Mutating a minibinder against a DUF7668 domain

A proline ends the chain of this target, a DUF7668 domain-containing protein from Gammaproteobacteria. A helical minibinder of 63 residues is modelled against that tail and the strands and helix nearby. All structures and outcomes here come from computer prediction, and real binding may differ.

Target sequence: METNSVIKNREAELPIPSKWRSTIAKIVDALVAKDYVLRSVVPNSELRSPDVASQMRSYIEDYGEKLISLSEKCWDSSVYIWQGKDWLALVDLSTDKEEVSDLVMQLSISELEADFKFTVEMVYVP

Starting binder: RRYSEGERLLYAALGKALFGIEEAARRGDEAAIAEVLSQFSPEELEQLREFYEEQQEFYRRRR

Predicted structure:
């Protein structure tokens, strides 16, 4: 039986919950379109600060490969974990040359009354 | 890939600190920089420096 619950366990890195995947994919697709400020309306999402847009542009474009929509393997390798107040999600990104690249998008996710808020923090190579 | 259990969290924490310092530096907020740095032991500051140097080397090679 598949569970849709989002787990609050500080000691478990878990696969990204199915209920977050649509929003995360839309954020990634905005980055694929080079919309680093997220001008496209992705529900319940935002950048942590204006500087995040330039940080992501630099790390993505200097990587030298074309970012593409998330592959299924990226969902298999990506994780989330409870941080005590919100969740941290680490999403591996796909490029035209690498199904799972070295680029990681980091998100903070917090609870809203009936949904979740997704805050994009950075893209980097660990 | 060199991800072991716990390494992702370490890199996320180091990245958050590094990029937070860079944001504070761009706006000239020395107090914010000092506050972030004061939260780390000397060992943790060395890890942060190594992480920064690895980022710079990785991107230098890809230019």
């Amino acid at each position: 039986m598949e569970t849709n619950s989002v787990i609050k366990n500080r000691e478990a890195e878990l696969p990204i919950p199915s209920k977050w995947r649509s929003t995360i994919a839309k954020i990634v697709d905005a980055l694929v379109a080079k919309d680093y400020v997220l001008r496209s309306v992705v529900p319940n999402s935002e950048l942590r600060s204006p500087d995040v847009a330039s940080q992501m542009r630099s790390y993505i474009e200097d990587y030298g490969e074309k970012l593409i929509s998330l592959s299924e393997k990226c969902w298999d390798s990506s994780v989330y974990i409870w941080q005590g107040k919100d969740w941290l999600a680490l999403v591996d990104l796909s490029t035209d040359k690498e199904e799972v690249s070295d680029l990681v998008m980091q998100l903070s996710i917090s609870e809203l009354e009936a949904d979740f808020k997704f805050t994009v923090e950075m893209v980097y190579v660990p | 890939r060199r991800y072991s259990e716990g390494e992702r969290l370490l890199y996320a924490a180091l990245g958050k600190a590094l990029f937070g310092i860079e944001e504070a530096a761009r706006r000239g907020d020395e107090a914010a920089i000092a506050e972030v740095l004061s939260q780390f032991s000397p060992e943790e500051l060395e890890q942060l420096r190594e992480f920064y140097e690895e980022q710079q080397e990785f991107y230098r090679r890809r230019r």

Each step mutates the working design, meaning the best so far, and is compared with it.

What happens when glycine 15, in the binder's first helix, is mutated to alanine?

Prediction: The result is a far better predicted binder and becomes the working design. Gly15 only grazes the target's Met122, whereas Ala15 rests against Tyr124 on the same strand. The added methyl group probably fills a small gap, and alanine also suits a helix better than glycine. Elsewhere, the binder's Arg8 switches its salt bridge from the target's Glu13 to Asp92.

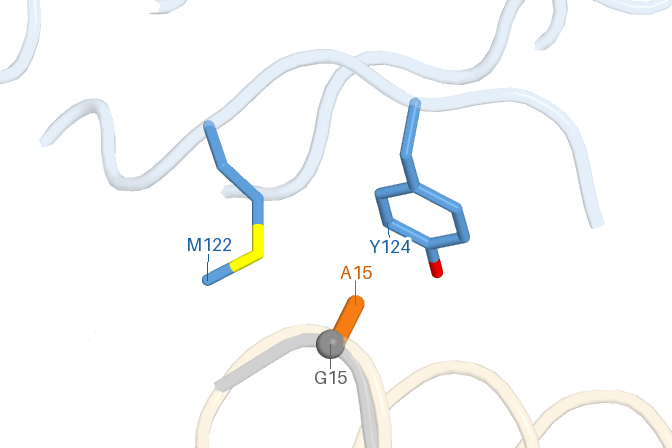
Glycine 15 to alanine, with the old residue in gray, the new in orange and the target's Met122 and Tyr124 in blue. In every panel, a dashed line is a polar contact in that particular model; only those that persist from model to model count as bonds in the text.

What follows from mutating phenylalanine 51 to tyrosine and tyrosine 59 to phenylalanine, both in the binder's third helix?

Prediction: This is a better predicted binder, and both mutations are kept. Tyr51 retains the ring contact with the target's terminal Pro126 and adds a hydrogen bond to the backbone of Val125. Phe59 gives up a hydrogen bond to the backbone of the target's Tyr59 but still lies against that residue, Asp62, Tyr63 and Val125. This step alone cannot show which mutation helps.

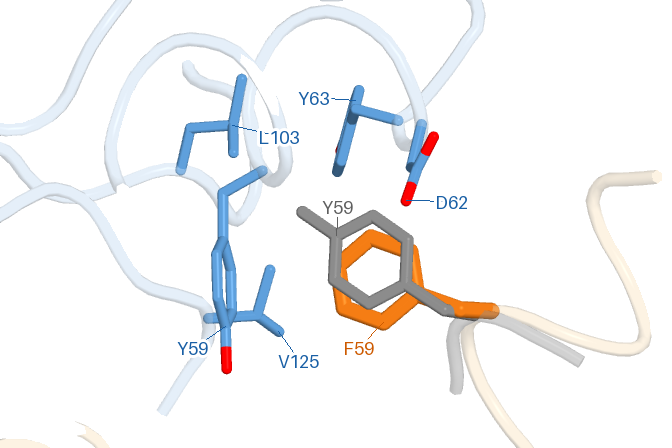
Tyrosine 59 to phenylalanine, with the target's Tyr59, Asp62, Tyr63 and Val125.

How does the binder fare with tyrosine 3 to isoleucine in its opening loop and arginine 62 to leucine in its third helix?

Prediction: It is a much poorer predicted binder, so neither mutation stays. Ile3 touches the target's Pro126, as Tyr3 does. Arg62, however, lies against the target's Tyr63, hydrogen bonds to its backbone and forms a salt bridge with Glu65, while Leu62 merely brushes Asp62 and Tyr63. Those lost interactions are the likelier cause, though Ile3 may contribute.

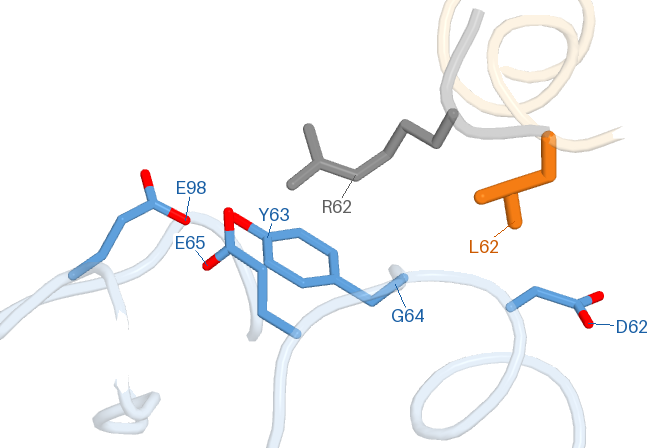
Arginine 62 to leucine, with the target's Asp62, Tyr63 and Glu65.

What does alanine 12 to arginine do in the first helix?

Prediction: The mutant is a poorer predicted binder and is set aside. Ala12 sits lightly over the target's strands, near Leu90, Gln106, Met122 and Tyr124. Arg12 reaches Leu88 and Gln106, but the binder's Arg8 loses its bonds to the target's Ser77 and Asp92, and its Leu9 leaves Ile81. The long side chain seems to push neighbouring residues out of place.

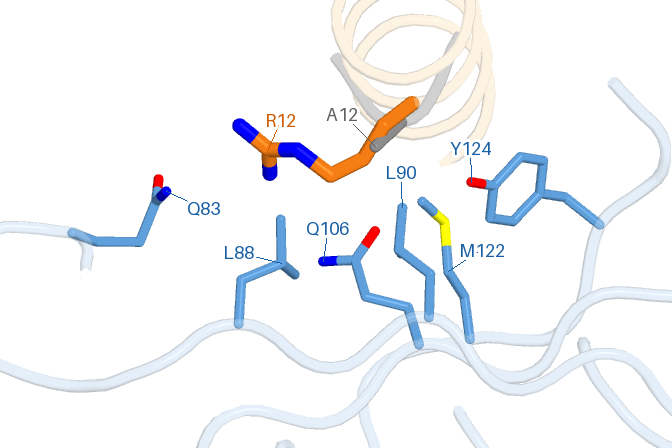
Alanine 12 to arginine, with the target's Leu88, Leu90, Gln106 and Tyr124.

What comes of arginine 8 to proline in the first helix, with glutamine 55 to asparagine in the third?

Prediction: A far poorer predicted binder results, and the working design stands. Arg8 hydrogen bonds to the backbone of the target's Ser77, lies against Leu90 and pairs with Asp92. Pro8 makes only glancing contacts and may also strain the helix. The shorter Asn55 bonds to the target's Tyr59 in place of the Val125 backbone that Gln55 reaches. Either mutation could be costly.

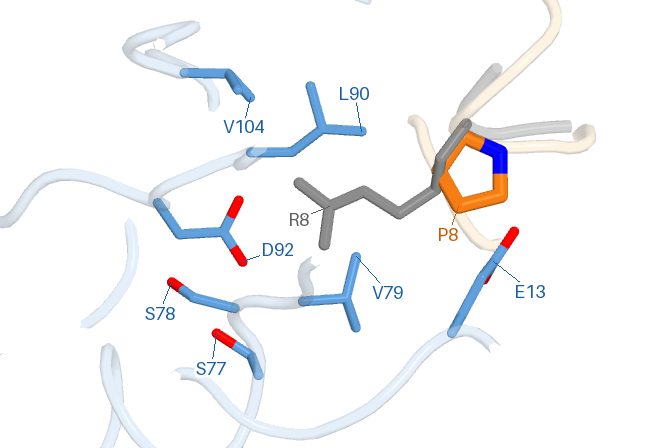
Arginine 8 to proline, with the target's Glu13, Ser77, Leu90 and Asp92.

How do arginine 8 to glycine and tyrosine 11 to tryptophan, both in the first helix, compare?

Prediction: Together they make a poorer predicted binder and are dropped. With no side chain, Gly8 forfeits arginine's bonds and only skims the target's Leu90 and Tyr124. Trp11 meets the target's Pro126 just as Tyr11 does. The contacts point toward position 8, but tryptophan's own effect is not separated.

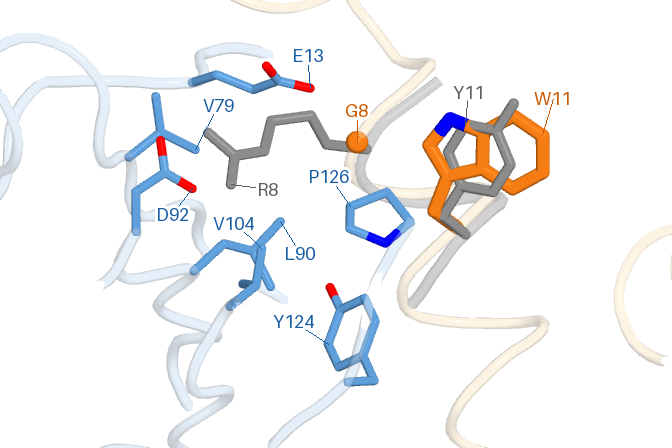
Arginine 8 to glycine and tyrosine 11 to tryptophan, with the target's Leu90, Asp92, Tyr124 and Pro126.

What if arginine 62, near the binder's end, becomes tryptophan?

Prediction: The design is a poorer predicted binder, so Arg62 remains. Trp62 preserves the packing and backbone hydrogen bond with the target's Tyr63 and also touches Gly64, but it cannot form the salt bridge to Glu65. Leucine lacks that bridge too, which suggests that positive charge matters here.

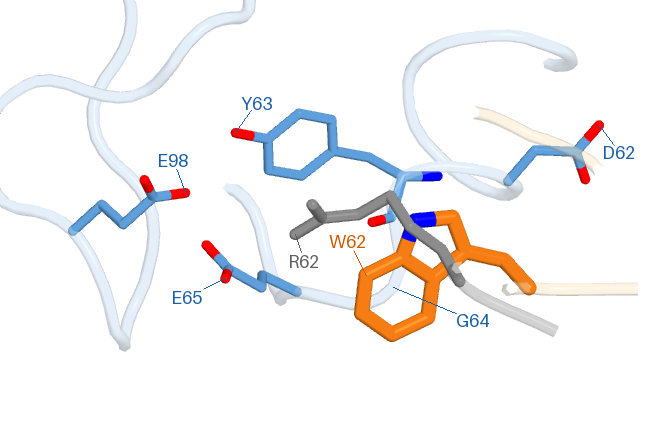
Arginine 62 to tryptophan, with the target's Tyr63, Gly64 and Glu65.

What is the effect of leucine 9 to tyrosine in the first helix, with tyrosine 51 to phenylalanine in the third?

Prediction: This pair gives a much poorer predicted binder and is discarded. Leu9 has a hydrophobic partner in the target's Ile81, whereas the larger Tyr9 lies against polar Gln83. Lacking a hydroxyl, Phe51 loses the hydrogen bond to the target's Val125 and keeps only faint contact with the tail. Both ends of this exchange may add to the decline.

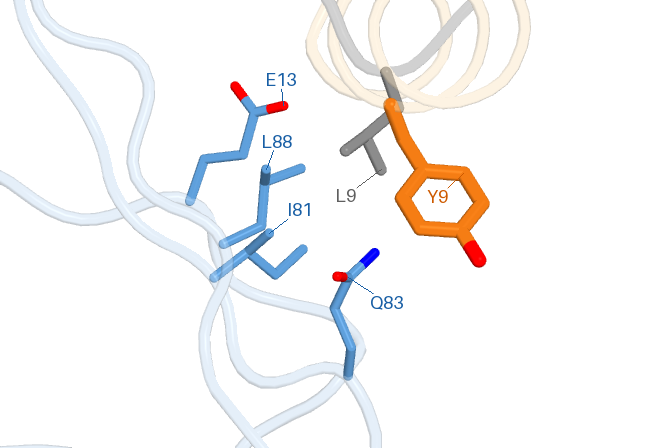
Leucine 9 to tyrosine, with the target's Ile81, Gln83 and Leu88.

What happens with glutamate 22 to alanine, in the first helix?

Prediction: The mutant is neither a better nor a poorer predicted binder, and Glu22 stays. Neither side chain holds a consistent contact with the target, so removing the acid appears to cost the interface little.

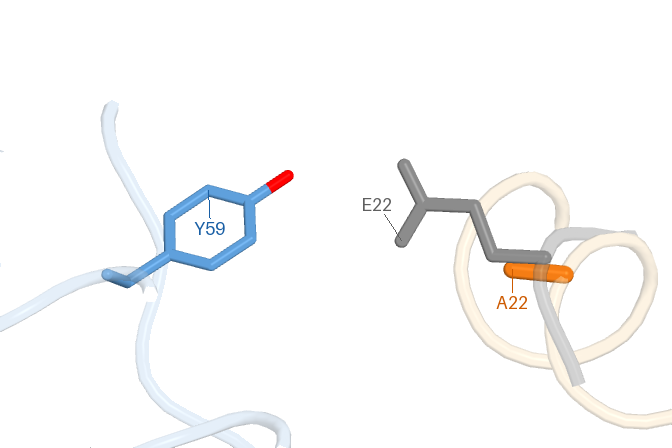
Glutamate 22 to alanine, with the target's Tyr59.

And with arginine 2 to glutamine, in the opening loop?

Prediction: It is about as good a predicted binder as the working design, which is retained. Arg2 forms a salt bridge with the target's Asp102, and Gln2 finds no lasting partner. A bridge between loops, probably mobile and exposed to water, may be worth little.

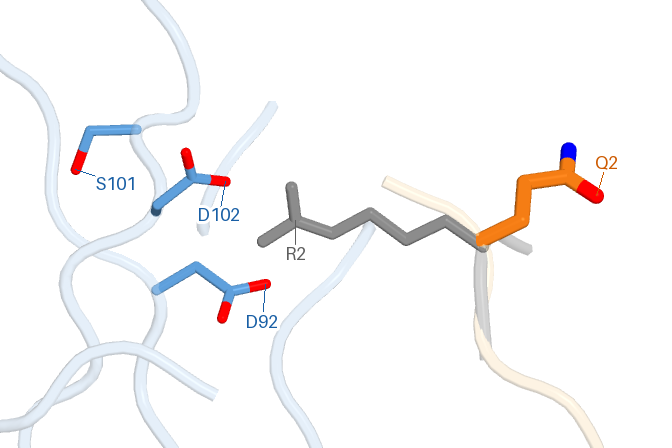
Arginine 2 to glutamine, with the target's Ser101 and Asp102.

How does alanine 15 to isoleucine play out in the first helix?

Prediction: Isoleucine makes a far poorer predicted binder, and Ala15 is kept. Both residues lie against the target's Met122 and Tyr124, so the contacts alone do not explain the drop. Taken with the glycine result, it suggests a space that accepts a methyl group but is too tight for a branched side chain.

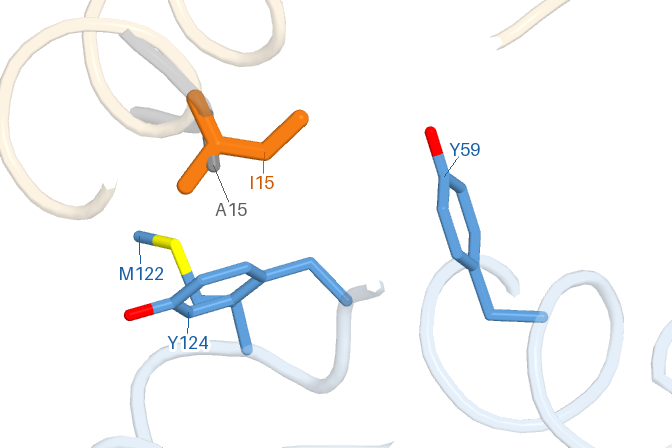
Alanine 15 to isoleucine, with the target's Met122 and Tyr124.

What about phenylalanine 19 to histidine with glutamate 23 to leucine, further along that helix?

Prediction: The outcome is a comparable predicted binder, and neither mutation is adopted. Phe19 lies against Asp51, Val52 and Gln55 of the target's helix. His19 keeps the contact with Gln55, loses Val52 and hydrogen bonds to Asp51. Leu23 still touches the target's Asp51, without Glu23's like charge. Gains and losses may cancel, or both may be small.

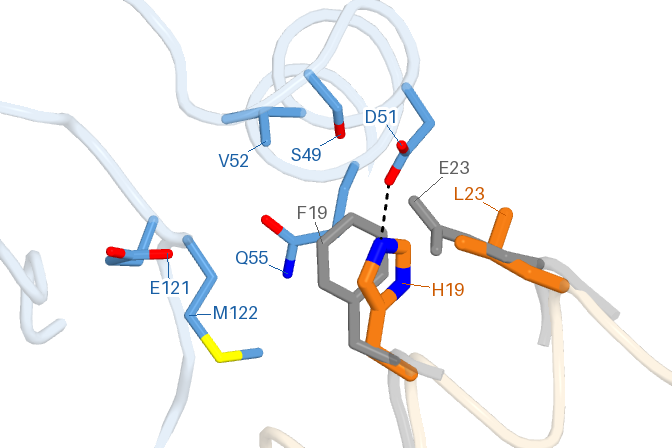
Phenylalanine 19 to histidine and glutamate 23 to leucine, with the target's Asp51, Val52 and Gln55.

Where do alanine 12 to isoleucine and phenylalanine 19 to asparagine, both in the first helix, lead?

Prediction: They lead to a poorer predicted binder and are not carried forward. Ile12 presses on the target's Leu90, while the binder's Arg8 and Leu9 lose the same partners as with Arg12. Asn19 retains only Gln55 among the phenylalanine's target contacts. The repeated pattern suggests crowding at position 12, although Asn19 may share the blame.

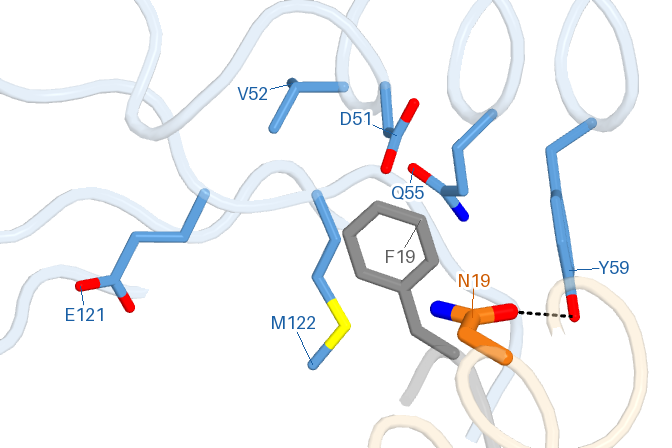
Phenylalanine 19 to asparagine, with the target's Asp51, Val52 and Gln55.

What results from arginine 8 to lysine in the first helix and glutamine 55 to alanine in the third?

Prediction: This design is a poorer predicted binder, leaving the working design unchanged. Lys8 keeps the hydrogen bond to the target's Ser77 and touches Val79, but lacks arginine's contacts with Leu90 and Asp92. Ala55 cannot hydrogen bond to the target's Val125. Charge alone may not replace arginine's broad tip, though losing Gln55 could equally explain the result.

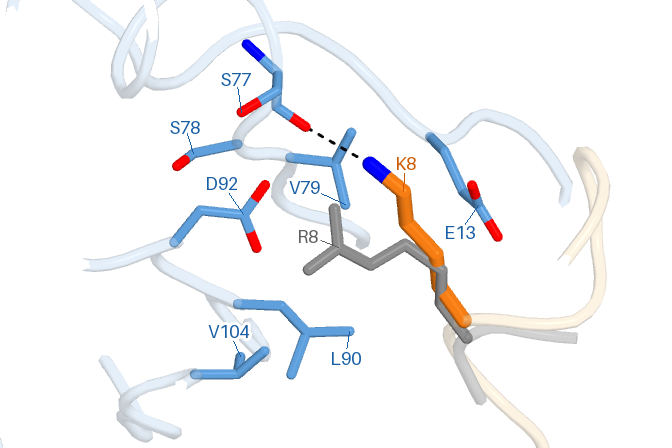
Arginine 8 to lysine, with the target's Ser77, Val79, Leu90 and Asp92.

What does phenylalanine 59 to tyrosine do by itself in the third helix?

Prediction: The two versions are similarly good predicted binders, so Phe59 stays. The binder's Tyr59 regains its hydrogen bond to the backbone of the target's Tyr59, with the same ring packing. Since this hydroxyl makes little difference, the earlier gain from the paired mutations probably belongs to the binder's Tyr51.

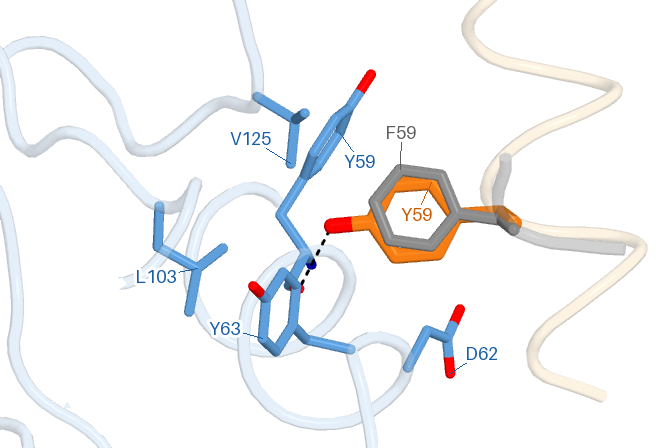
Phenylalanine 59 to tyrosine, with the target's Tyr59, Asp62, Tyr63 and Val125.

How does the binder respond to arginine 2 to alanine in the opening loop and glutamate 22 to arginine in the first helix?

Prediction: It is a better predicted binder, and both mutations enter the working design. Ala2 gives up the salt bridge to the target's Asp102. Arg22 just grazes the target's Ser58, where Glu22 has no stable contact, and the binder's Arg8 switches from Asp92 back to Glu13. These contacts do not clearly explain the gain. Positive charge might suit the target's nearby acidic helix, but neither mutation is tested alone.

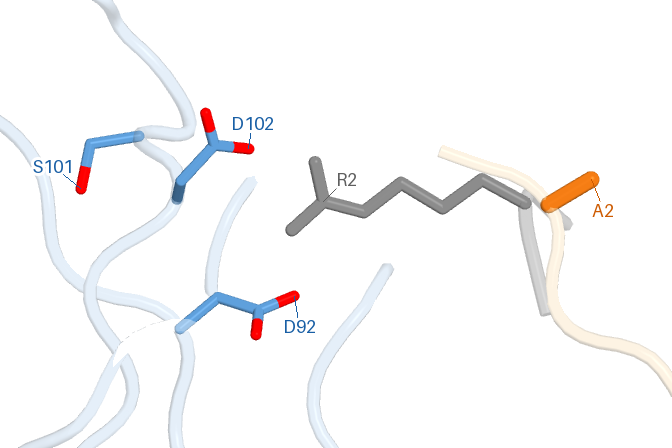
Arginine 2 to alanine, with the target's Ser101 and Asp102.

That design is the best overall, a far better predicted binder than the start, with a confidently modelled interface. It differs from the start by Ala2, Ala15, Arg22, Tyr51 and Phe59.

Final binder: RAYSEGERLLYAALAKALFGIREAARRGDEAAIAEVLSQFSPEELEQLREYYEEQQEFFRRRR

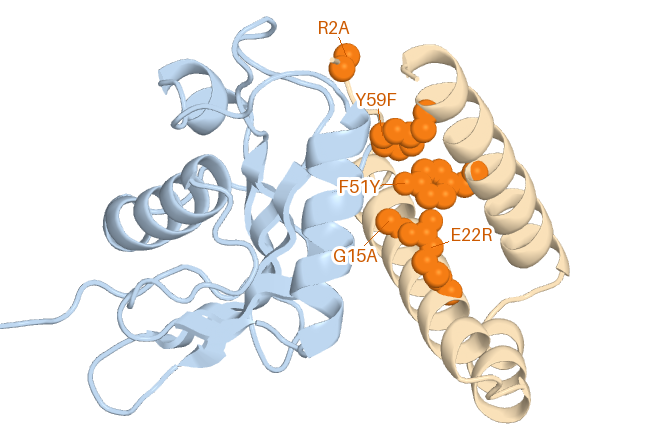
The final complex, with the target in pale blue, the binder in pale orange and the side chains that differ from the start as orange spheres.

What, then, does this target want from a binder?

The predictions favor surrounding the target's tail: aromatic rings at binder positions 3, 11 and 51 against Pro126, and hydrogen bonds from Tyr51 and Gln55 to the Val125 backbone. Over the target's strands they favor alanine at binder positions 12 and 15, with Leu9 against Ile81. The binder's Phe58 and either phenylalanine or tyrosine at 59 cover the target's Val125 and neighbouring helix. Arginine is favored at binder position 8, reaching the target's Ser77 backbone and a nearby acid, and at 62, reaching Tyr63 and Glu65, although the evidence for position 8 comes only from paired mutations.

Binder positions 2 and 22 appear tolerant, as do 19 and 23 for the histidine and leucine pair. The predictions argue against bulk at 12 or 15, glycine at 15, replacing Arg8 or Arg62, and giving up the hydrogen bonds to the target's tail.